# Fitting a nanobody to a KTSC domain

How can a binder cover exposed hydrocarbon without stranding the polar groups beside it? That is the problem posed by this KTSC domain-containing protein from Salisediminibacterium. The site combines a partly hydrophobic helix, flanked by charges, with a strand whose backbone offers hydrogen bonds. All structures and binding outcomes here are computed, not measured.

Target sequence: MEQTTIRDGYFDHLKFDDSNKQLHVRFSSGKYFLHYEVNKFDYIGLLSSSQMRRYYEDTILKKYPPEDMKN

Starting nanobody: QVKLQQSGGGLVQPGGSLRLSCAASESIFGIYYMGWYRQAPGNQRELVATISSDGSTEYADSVKGRFTISRDNAKNTVYLQMNNLEPGDTAVYYCNLLQLSRSGRLLNYWGQGTQVTVSS

The two are predicted to dock like this:
Amino acid sequence: MEQTTIRDGYFDHLKFDDSNKQLHVRFSSGKYFLHYEVNKFDYIGLLSSSQMRRYYEDTILKKYPPEDMKN
Amino acid sequence: QVKLQQSGGGLVQPGGSLRLSCAASESIFGIYYMGWYRQAPGNQRELVATISSDGSTEYADSVKGRFTISRDNAKNTVYLQMNNLEPGDTAVYYCNLLQLSRSGRLLNYWGQGTQVTVSS
């Protein structure tokens, strides 16, 4: 599972499980979202974006409804 | 500071081929992904192909079977071989490099862009 530390005030870190196509998002607030069936292109697009929060809200959240993992 | 220098674009007829190159100015520790994006006039920039540190590749559906990404670690260079080009491939192509620093911070580098035009 690939993990990337962001710590930009919105994201804390991201983990991408390539085997299961799942994106784990830990926010700076402590919230934790799990996204299912995530295309790797969208994950790489998020990492390469100059505006990661906007990309996440406009692309990831719209295409891949999250499960709020509450812990 | 790392700079990415692109080359290899141009004008080509439909069915033709081009090879794009993107060379980093220095050896880069911690390369996470390298890839190619393209942007046609009036469109958003789209990811075309990517190659990870372990050599695995991913392609946009529109280019599968026609485009091949590869890299030469000794030369700090990534390539995009584009075969059987179509007018819809006309765009400015940008190379991208994602680096993970030793602290785990993500660093993002972009090339200057290379025009590819497919026209009869």
């Amino acid at each position: 599972m690939e993990q990337t530390t962001i710590r930009d005030g919105y994201f804390d870190h991201l983990k991408f499980d390539d085997s299961n196509k799942q994106l784990h998002v830990r926010f700076s607030s402590g919230k934790y979202f799990l996204h299912y069936e995530v295309n790797k292109f969208d994950y790489i697009g998020l990492l390469s974006s100059s505006q990661m929060r906007r990309y996440y809200e406009d692309t990831i959240l719209k295409k891949y409804p999250p499960e709020d993992m509450k812990n | 500071q790392v700079k990415l220098q692109q080359s290899g674009g141009g004008l080509v007829q439909p069915g033709g081929s081009l090879r794009l190159s993107c060379a980093a100015s220095e050896s880069i520790f911690g390369i996470y992904y390298m890839g190619w994006y393209r942007q046609a006039p009036g469109n958003q920039r789209e990811l075309v192909a990517t190659i990870s540190s372990d050599g695995s590749t991913e392609y946009a559906d529109s280019v599968k079977g026609r485009f091949t990404i590869s890299r030469d670690n000794a030369k700090n260079t990534v390539y995009l071989q584009m075969n059987n080009l179509e007018p819809g491939d006309t765009a400015v192509y940008y190379c991208n490099l994602l680096q993970l620093s030793r602290s785990g911070r993500l660093l993002n580098y972009w090339g200057q862009g290379t025009q590819v035009t497919v026209s009869s």

Numbering is sequential along each chain and follows no antibody scheme. The nanobody's CDR1, CDR2 and framework lie against the target's helix at Lys40, Phe41, Ile44, Leu47 and Ser48, while CDR3 reaches the strand at Thr4. Every substitution is in the binder, and each mutant is compared with the parent, the best design so far.

## Tyr32Asn and Gly104Lys

Tyr32 in CDR1 hydrogen-bonds to target Glu2 and Tyr43 and touches target Leu47. Gly104 in CDR3 grazes target Thr4 and Thr5. What these substitutions do, basically, is boost predicted binding greatly, and the mutant becomes the parent.

Asn32 only brushes target Glu2, but binder Tyr33 now reaches target Glu2 and Leu47, perhaps using the vacated space. Lys104 forms a backbone hydrogen bond with target Thr5, and binder Ser52 bonds to target Lys40. Neither substitution can be credited alone.

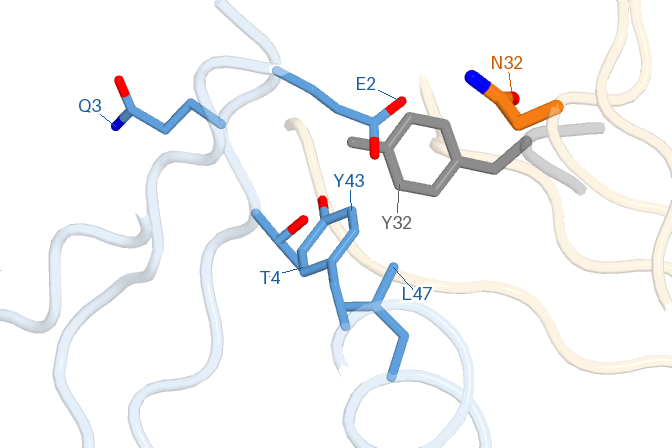
Tyr32Asn near target Glu2, Tyr43 and Leu47, with the old side chain gray, the new one orange and target residues blue. These views use one predicted model apiece and draw its polar contacts as dashes; some don't hold up in repeat predictions, and the text doesn't count them.

## Ser52Trp, Glu58Trp and Tyr59Leu

In CDR2, Ser52 bonds to target Lys40, Glu58 rests against target Lys40 and Phe41, and Tyr59 skims that phenylalanine. Probably, these substitutions leave the binder holding far less tightly, the model says. No reliable complex emerges. Two indole rings may be too bulky here.

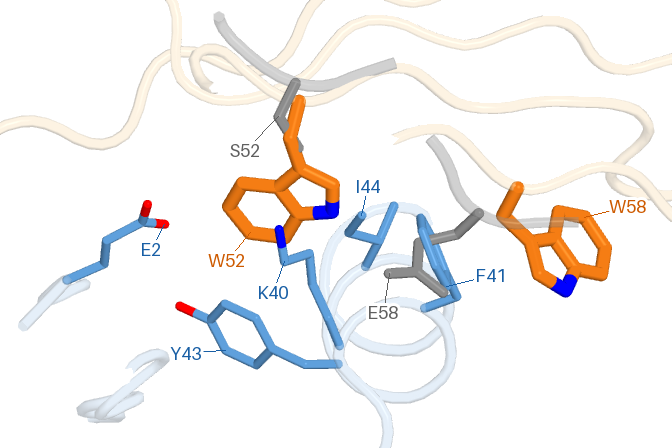
Ser52Trp and Glu58Trp near target Lys40, Phe41 and Ile44.

## Tyr33Asn and Lys104Asn

Tyr33 in CDR1 hydrogen-bonds to target Glu2 and lies across target Lys40, Ile44 and Leu47. Lys104 pairs with the backbone of target Thr5. This mutant's predicted grip is far looser.

Asn104 keeps the backbone bond, but Asn33 retains only target Ile44. The likely cost is the ring, which spans a distance asparagine cannot.

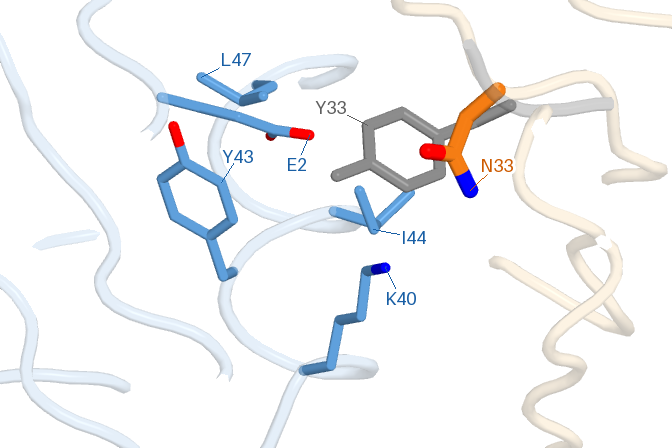
Tyr33Asn near target Glu2, Lys40, Ile44 and Leu47.

## Glu58Ile and Lys104Asn

Glu58 touches target Lys40 and Phe41, and Lys104 meets target Thr5 through its backbone. With these substitutions, predicted binding roughly holds, and the parent stays.

Both replacements preserve those contacts, and Asn104 adds target Gln3, though binder Ser52 loses its bond to target Lys40. Neither charge seems essential, which points to Tyr33Asn as the previous mutant's problem.

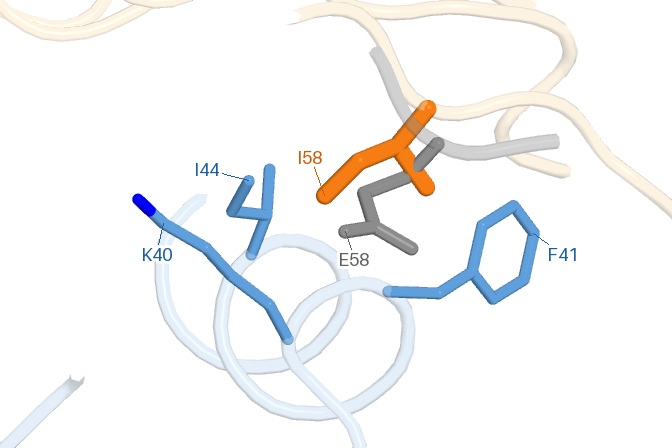
Glu58Ile near target Lys40, Phe41 and Ile44.

## Tyr33Ile, Thr50His and Leu100Phe

Tyr33 bridges the target's strand and helix, Thr50 in CDR2 touches target Ile44, and Leu100 in CDR3 covers target Glu2 and Thr4. The sequence containing these substitutions is predicted to bind far more loosely, with no dependable placement. Losing the tyrosine is a plausible cause, although either new ring could also crowd the interface.

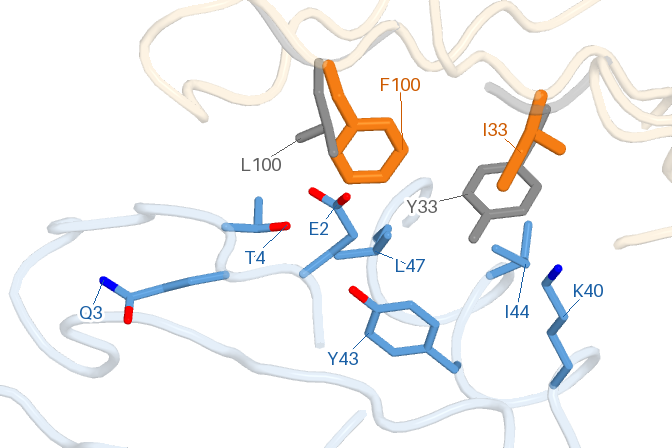
Tyr33Ile and Leu100Phe near target Glu2, Thr4, Ile44 and Leu47.

## Ser52His

The hydroxyl of Ser52 bonds to target Lys40. What Ser52His does is sharply reduce predicted binding. The histidine only grazes target Glu2 and Lys40, so in this parent it seems to give up a hydrogen bond without finding a new partner.

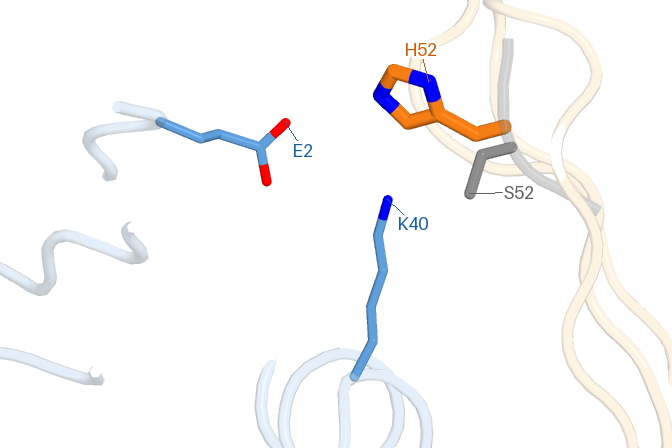
Ser52His near target Glu2 and Lys40.

## Ser52Leu and Leu100Ile

Ser52 bonds to target Lys40, while Leu100 lies over target Glu2 and Thr4. Probably, these substitutions leave modelled binding about as tight as before, so the parent is kept.

Leu52 leans on target Lys40, whose long hydrocarbon stem can accept a nonpolar neighbor, and Ile100 keeps leucine's contacts. Packing may be able to stand in for serine's bond.

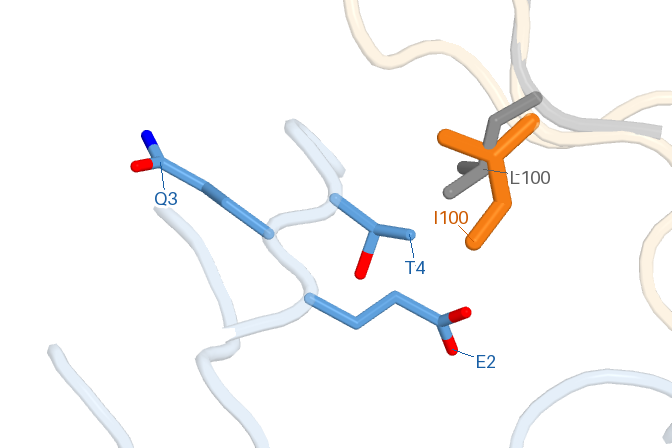
Leu100Ile near target Glu2, Gln3 and Thr4.

## Tyr33Met and Ser52Thr

Tyr33 and Ser52 both contact target Lys40, and the tyrosine also bonds to target Glu2. The mutant's computed grip is much looser, and the model cannot place it reliably. Threonine keeps a hydroxyl, so suspicion falls mainly on methionine, which lacks both tyrosine's flat ring and its hydrogen-bond donor.

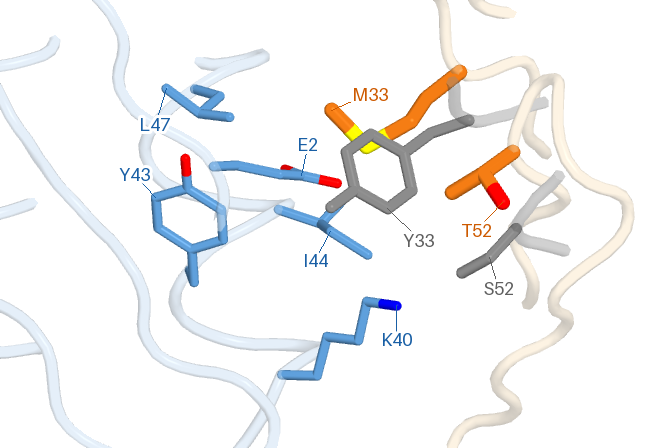
Tyr33Met and Ser52Thr near target Glu2, Lys40 and Ile44.

## Tyr33Thr

Here Tyr33, with its reach from target Glu2 to Lys40, Ile44 and Leu47, changes alone. Predicted binding worsens greatly.

Thr33 merely brushes target Ile44, and new contacts elsewhere, including a bond from binder Ser56 to target Lys40, do not compensate. A hydroxyl apparently needs the ring to carry it to the glutamate and cover the helix along the way.

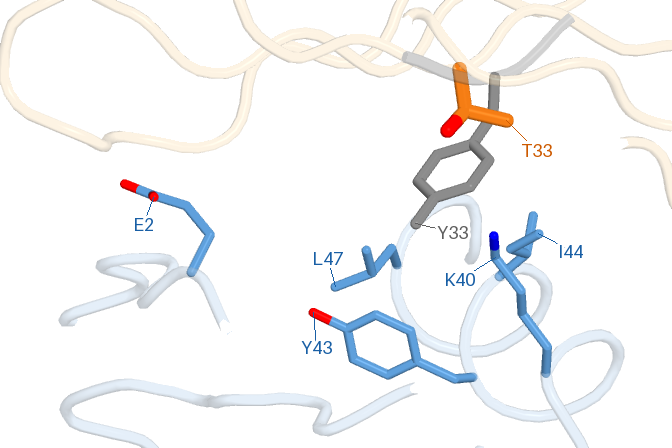
Tyr33Thr near target Glu2, Lys40, Ile44 and Leu47.

## Leu98Arg

Leu98 in CDR3 sits against target Ser48. The sequence containing Leu98Arg is expected to bind far more loosely and yields no trustworthy complex. A long, charged side chain probably fits poorly beside this largely nonpolar stretch of helix.

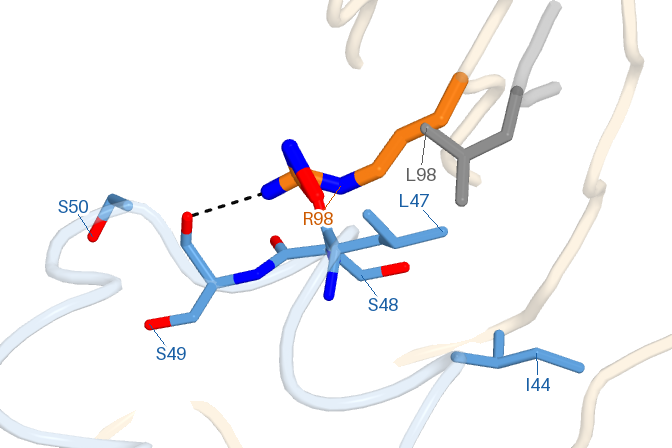
Leu98Arg near target Ile44, Leu47 and Ser48.

## Tyr33Thr, Tyr59Trp and Leu106Gly

Tyr33 spans strand and helix, Tyr59 skims target Phe41, and Leu106 in CDR3 touches target Thr4 and Leu47. What these substitutions do is cut predicted binding severely, leaving the binding mode uncertain. Tyr33Thr is damaging by itself, so little can be inferred about the others.

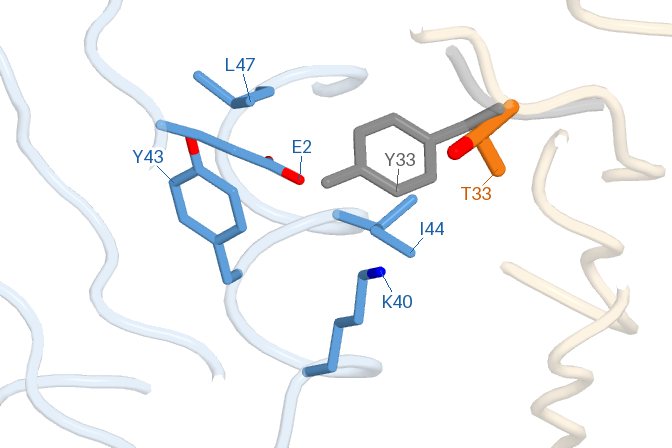
Tyr33Thr near target Glu2, Tyr43, Ile44 and Leu47.

## Ser52Tyr and Lys104Thr

Ser52 bonds to target Lys40, and Lys104 to the backbone of target Thr5. Probably, these substitutions leave the binder attached far less tightly, according to the model.

Tyr52 contacts target Lys40 and Ile44, while Thr104 keeps the backbone bond and adds another to target Thr5. However, binder Thr50 loses target Ile44 and binder Glu58 loses target Lys40, so the ring may be displacing its neighbors.

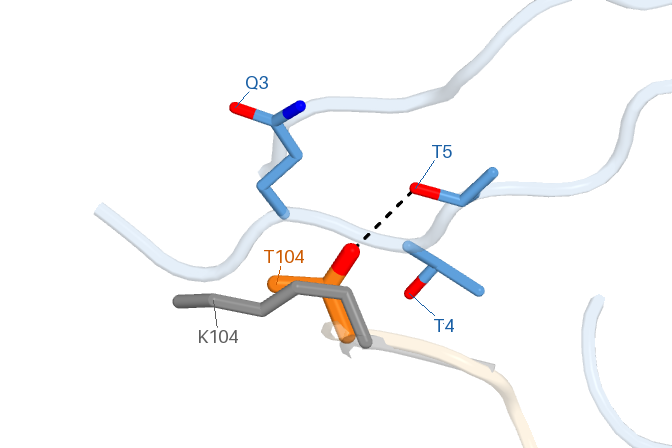
Lys104Thr near target Gln3, Thr4 and Thr5.

## Leu106Thr

Leu106 lies against both target Thr4 and target Leu47. The Leu106Thr mutant's predicted grip is looser.

Thr106 loses the target leucine and only grazes the strand, and the backbone bond to target Thr5 shifts from binder Lys104 to Ser101. Threonine is probably too short and polar to fill the space between strand and helix.

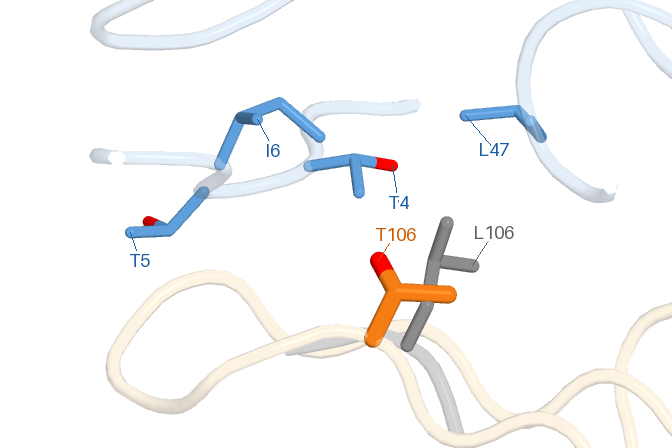
Leu106Thr near target Thr4, Thr5, Ile6 and Leu47.

## Glu58Val and Tyr59Leu

Glu58 rests on target Lys40 and Phe41, with Tyr59 at the edge of the latter. With these substitutions, computed binding worsens. Val58 and Leu59 touch the same partners as before, so the contacts do not explain the decline.

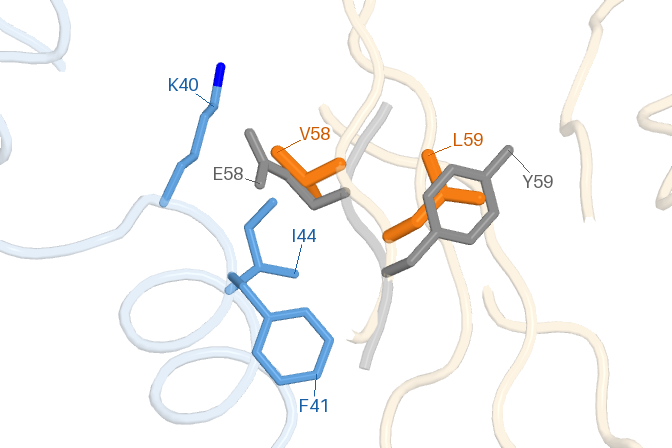
Glu58Val and Tyr59Leu near target Lys40, Phe41 and Ile44.

## Arg105His

Arg105 in CDR3 makes glancing contact with target Thr5 and Ile6. The sequence containing Arg105His is predicted to bind with much the same tightness, and the parent stands. His105 settles against target Thr5, apparently an even trade at the rim of the interface.

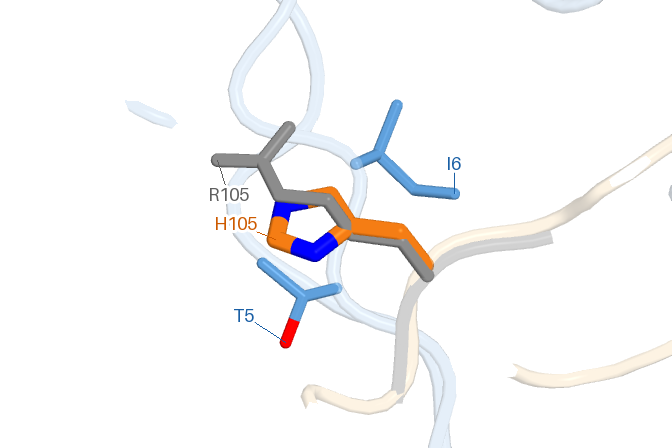
Arg105His near target Thr5 and Ile6.

## Ser52His, Glu58Ile and Lys104Asp

Ser52 bonds to target Lys40, Glu58 touches target Lys40 and Phe41, and Lys104 pairs with target Thr5. What these substitutions do together is boost predicted binding, making this mutant the parent.

His52 now hydrogen-bonds to target Glu2, and Ile58 extends to target Ile44. Asp104 scarcely meets target Thr5, but binder Ser101 takes over the backbone pairing, and binder Leu100 gains target Leu47. Since Ser52His alone is harmful, its value seems to depend on its companions, perhaps through a small shift in how the binder sits.

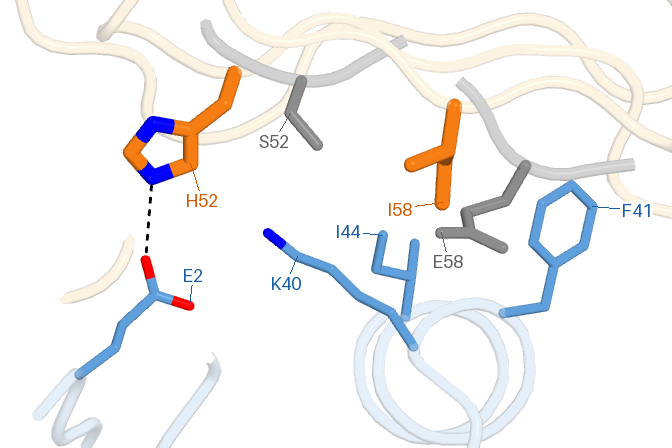
Glu58Ile and Ser52His near target Glu2, Lys40, Phe41 and Ile44.

## Ile58Leu

Ile58 contacts target Lys40, Phe41 and Ile44. Probably, Ile58Leu leaves the binder holding more tightly, the model indicates, and the mutant is carried forward as parent.

Leu58 keeps target Lys40 and Phe41 but gives up target Ile44, while binder Leu106 gains target Met52. The two side chains are isomers, so shape is the likely explanation: leucine branches farther from the backbone and may seat more comfortably.

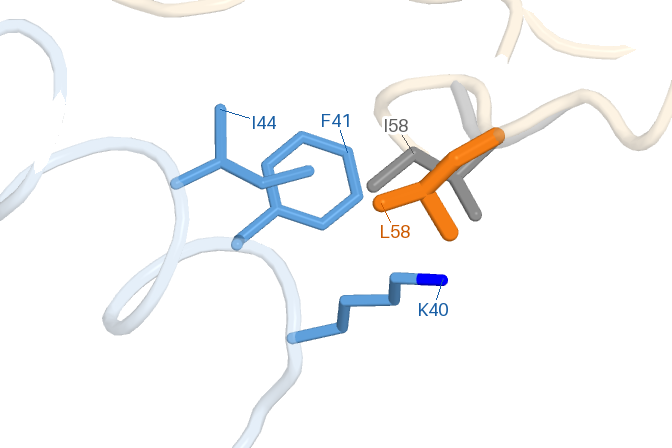
Ile58Leu near target Lys40, Phe41 and Ile44.

## Leu58Pro, Arg105Asn and Leu106Thr

Leu58 touches target Lys40 and Phe41, and Arg105 now bonds to the backbone of target Arg7. Leu106 pairs with the backbone of target Thr5 and nestles among target Ile6, Leu47 and Met52. This mutant's modelled grip is far looser.

Pro58 keeps only target Phe41, Asn105 shifts to target Ile6, and Thr106 trades its hydrophobic contacts for bonds to target Thr4 and Thr5. That trade likely costs binding, and proline may also distort the binder's strand.

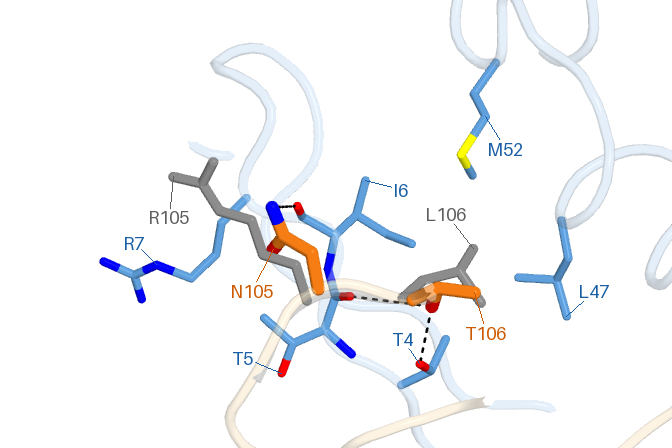
Leu106Thr and Arg105Asn near target Thr4, Thr5, Ile6, Arg7 and Leu47.

## Leu100Asn and Leu106Ile

Leu100 covers target Glu2, Thr4 and Leu47, while Leu106 pairs with target Thr5 and touches target Ile6, Leu47 and Met52. With these substitutions, predicted binding worsens greatly.

Asn100 gains hydrogen bonds to target Glu2 and Thr4, but Ile106 loses target Ile6, and both it and binder Ser101 lose their backbone pairing with target Thr5. The new polar contacts apparently cannot make up for the disturbed pairing.

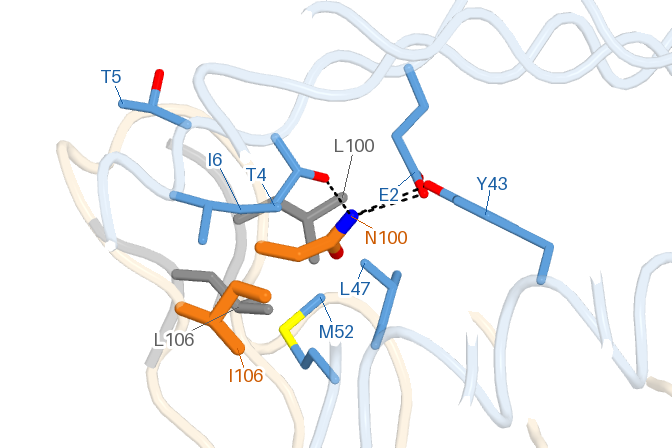
Leu100Asn and Leu106Ile near target Glu2, Thr4, Thr5, Leu47 and Met52.

## The resulting design

The best design is the Ile58Leu mutant, predicted to bind far better than the start, with a confidently modelled interface. Its net substitutions are Tyr32Asn, Ser52His, Glu58Leu and Gly104Asp.

Final sequence: QVKLQQSGGGLVQPGGSLRLSCAASESIFGINYMGWYRQAPGNQRELVATIHSDGSTLYADSVKGRFTISRDNAKNTVYLQMNNLEPGDTAVYYCNLLQLSRSDRLLNYWGQGTQVTVSS

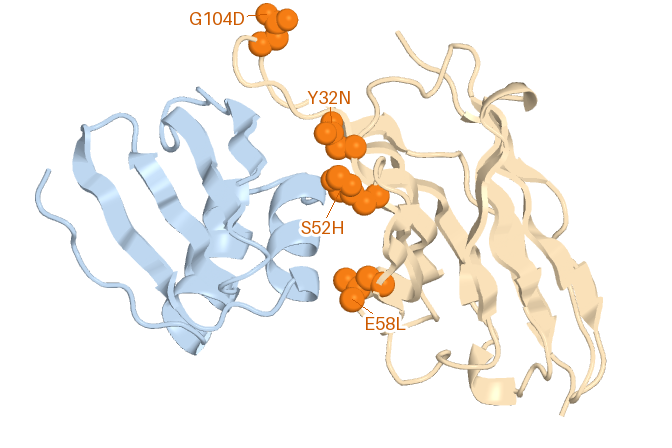
The final complex, with the target pale blue, the binder pale orange and side chains that differ from the start as orange spheres.

## What this target wants

The predictions favor tyrosine at binder position 33, bonding to target Glu2 while its ring covers the helix. Every mutant lacking it fares far worse. They also favor leucine at binder position 58 against target Lys40 and Phe41, and aliphatic side chains at 98, 100 and 106 around target Leu47. Binder framework residues complete the surface, with Leu47 on target Phe41 and Ile44, and Tyr37 bonding to target Ser48.

The favored polar contacts include backbone pairing of binder Ser101 and Leu106 with target Thr5, and a bond from binder His52 to target Glu2, though that histidine is favored only in combination. Binder positions 104 and 105 appear more tolerant.

The predictions argue against arginine at binder position 98 and threonine at 106 and, less conclusively, against large aromatics at 52. Extra hydrogen bonds seem a poor bargain here when they cost hydrophobic packing or backbone pairing.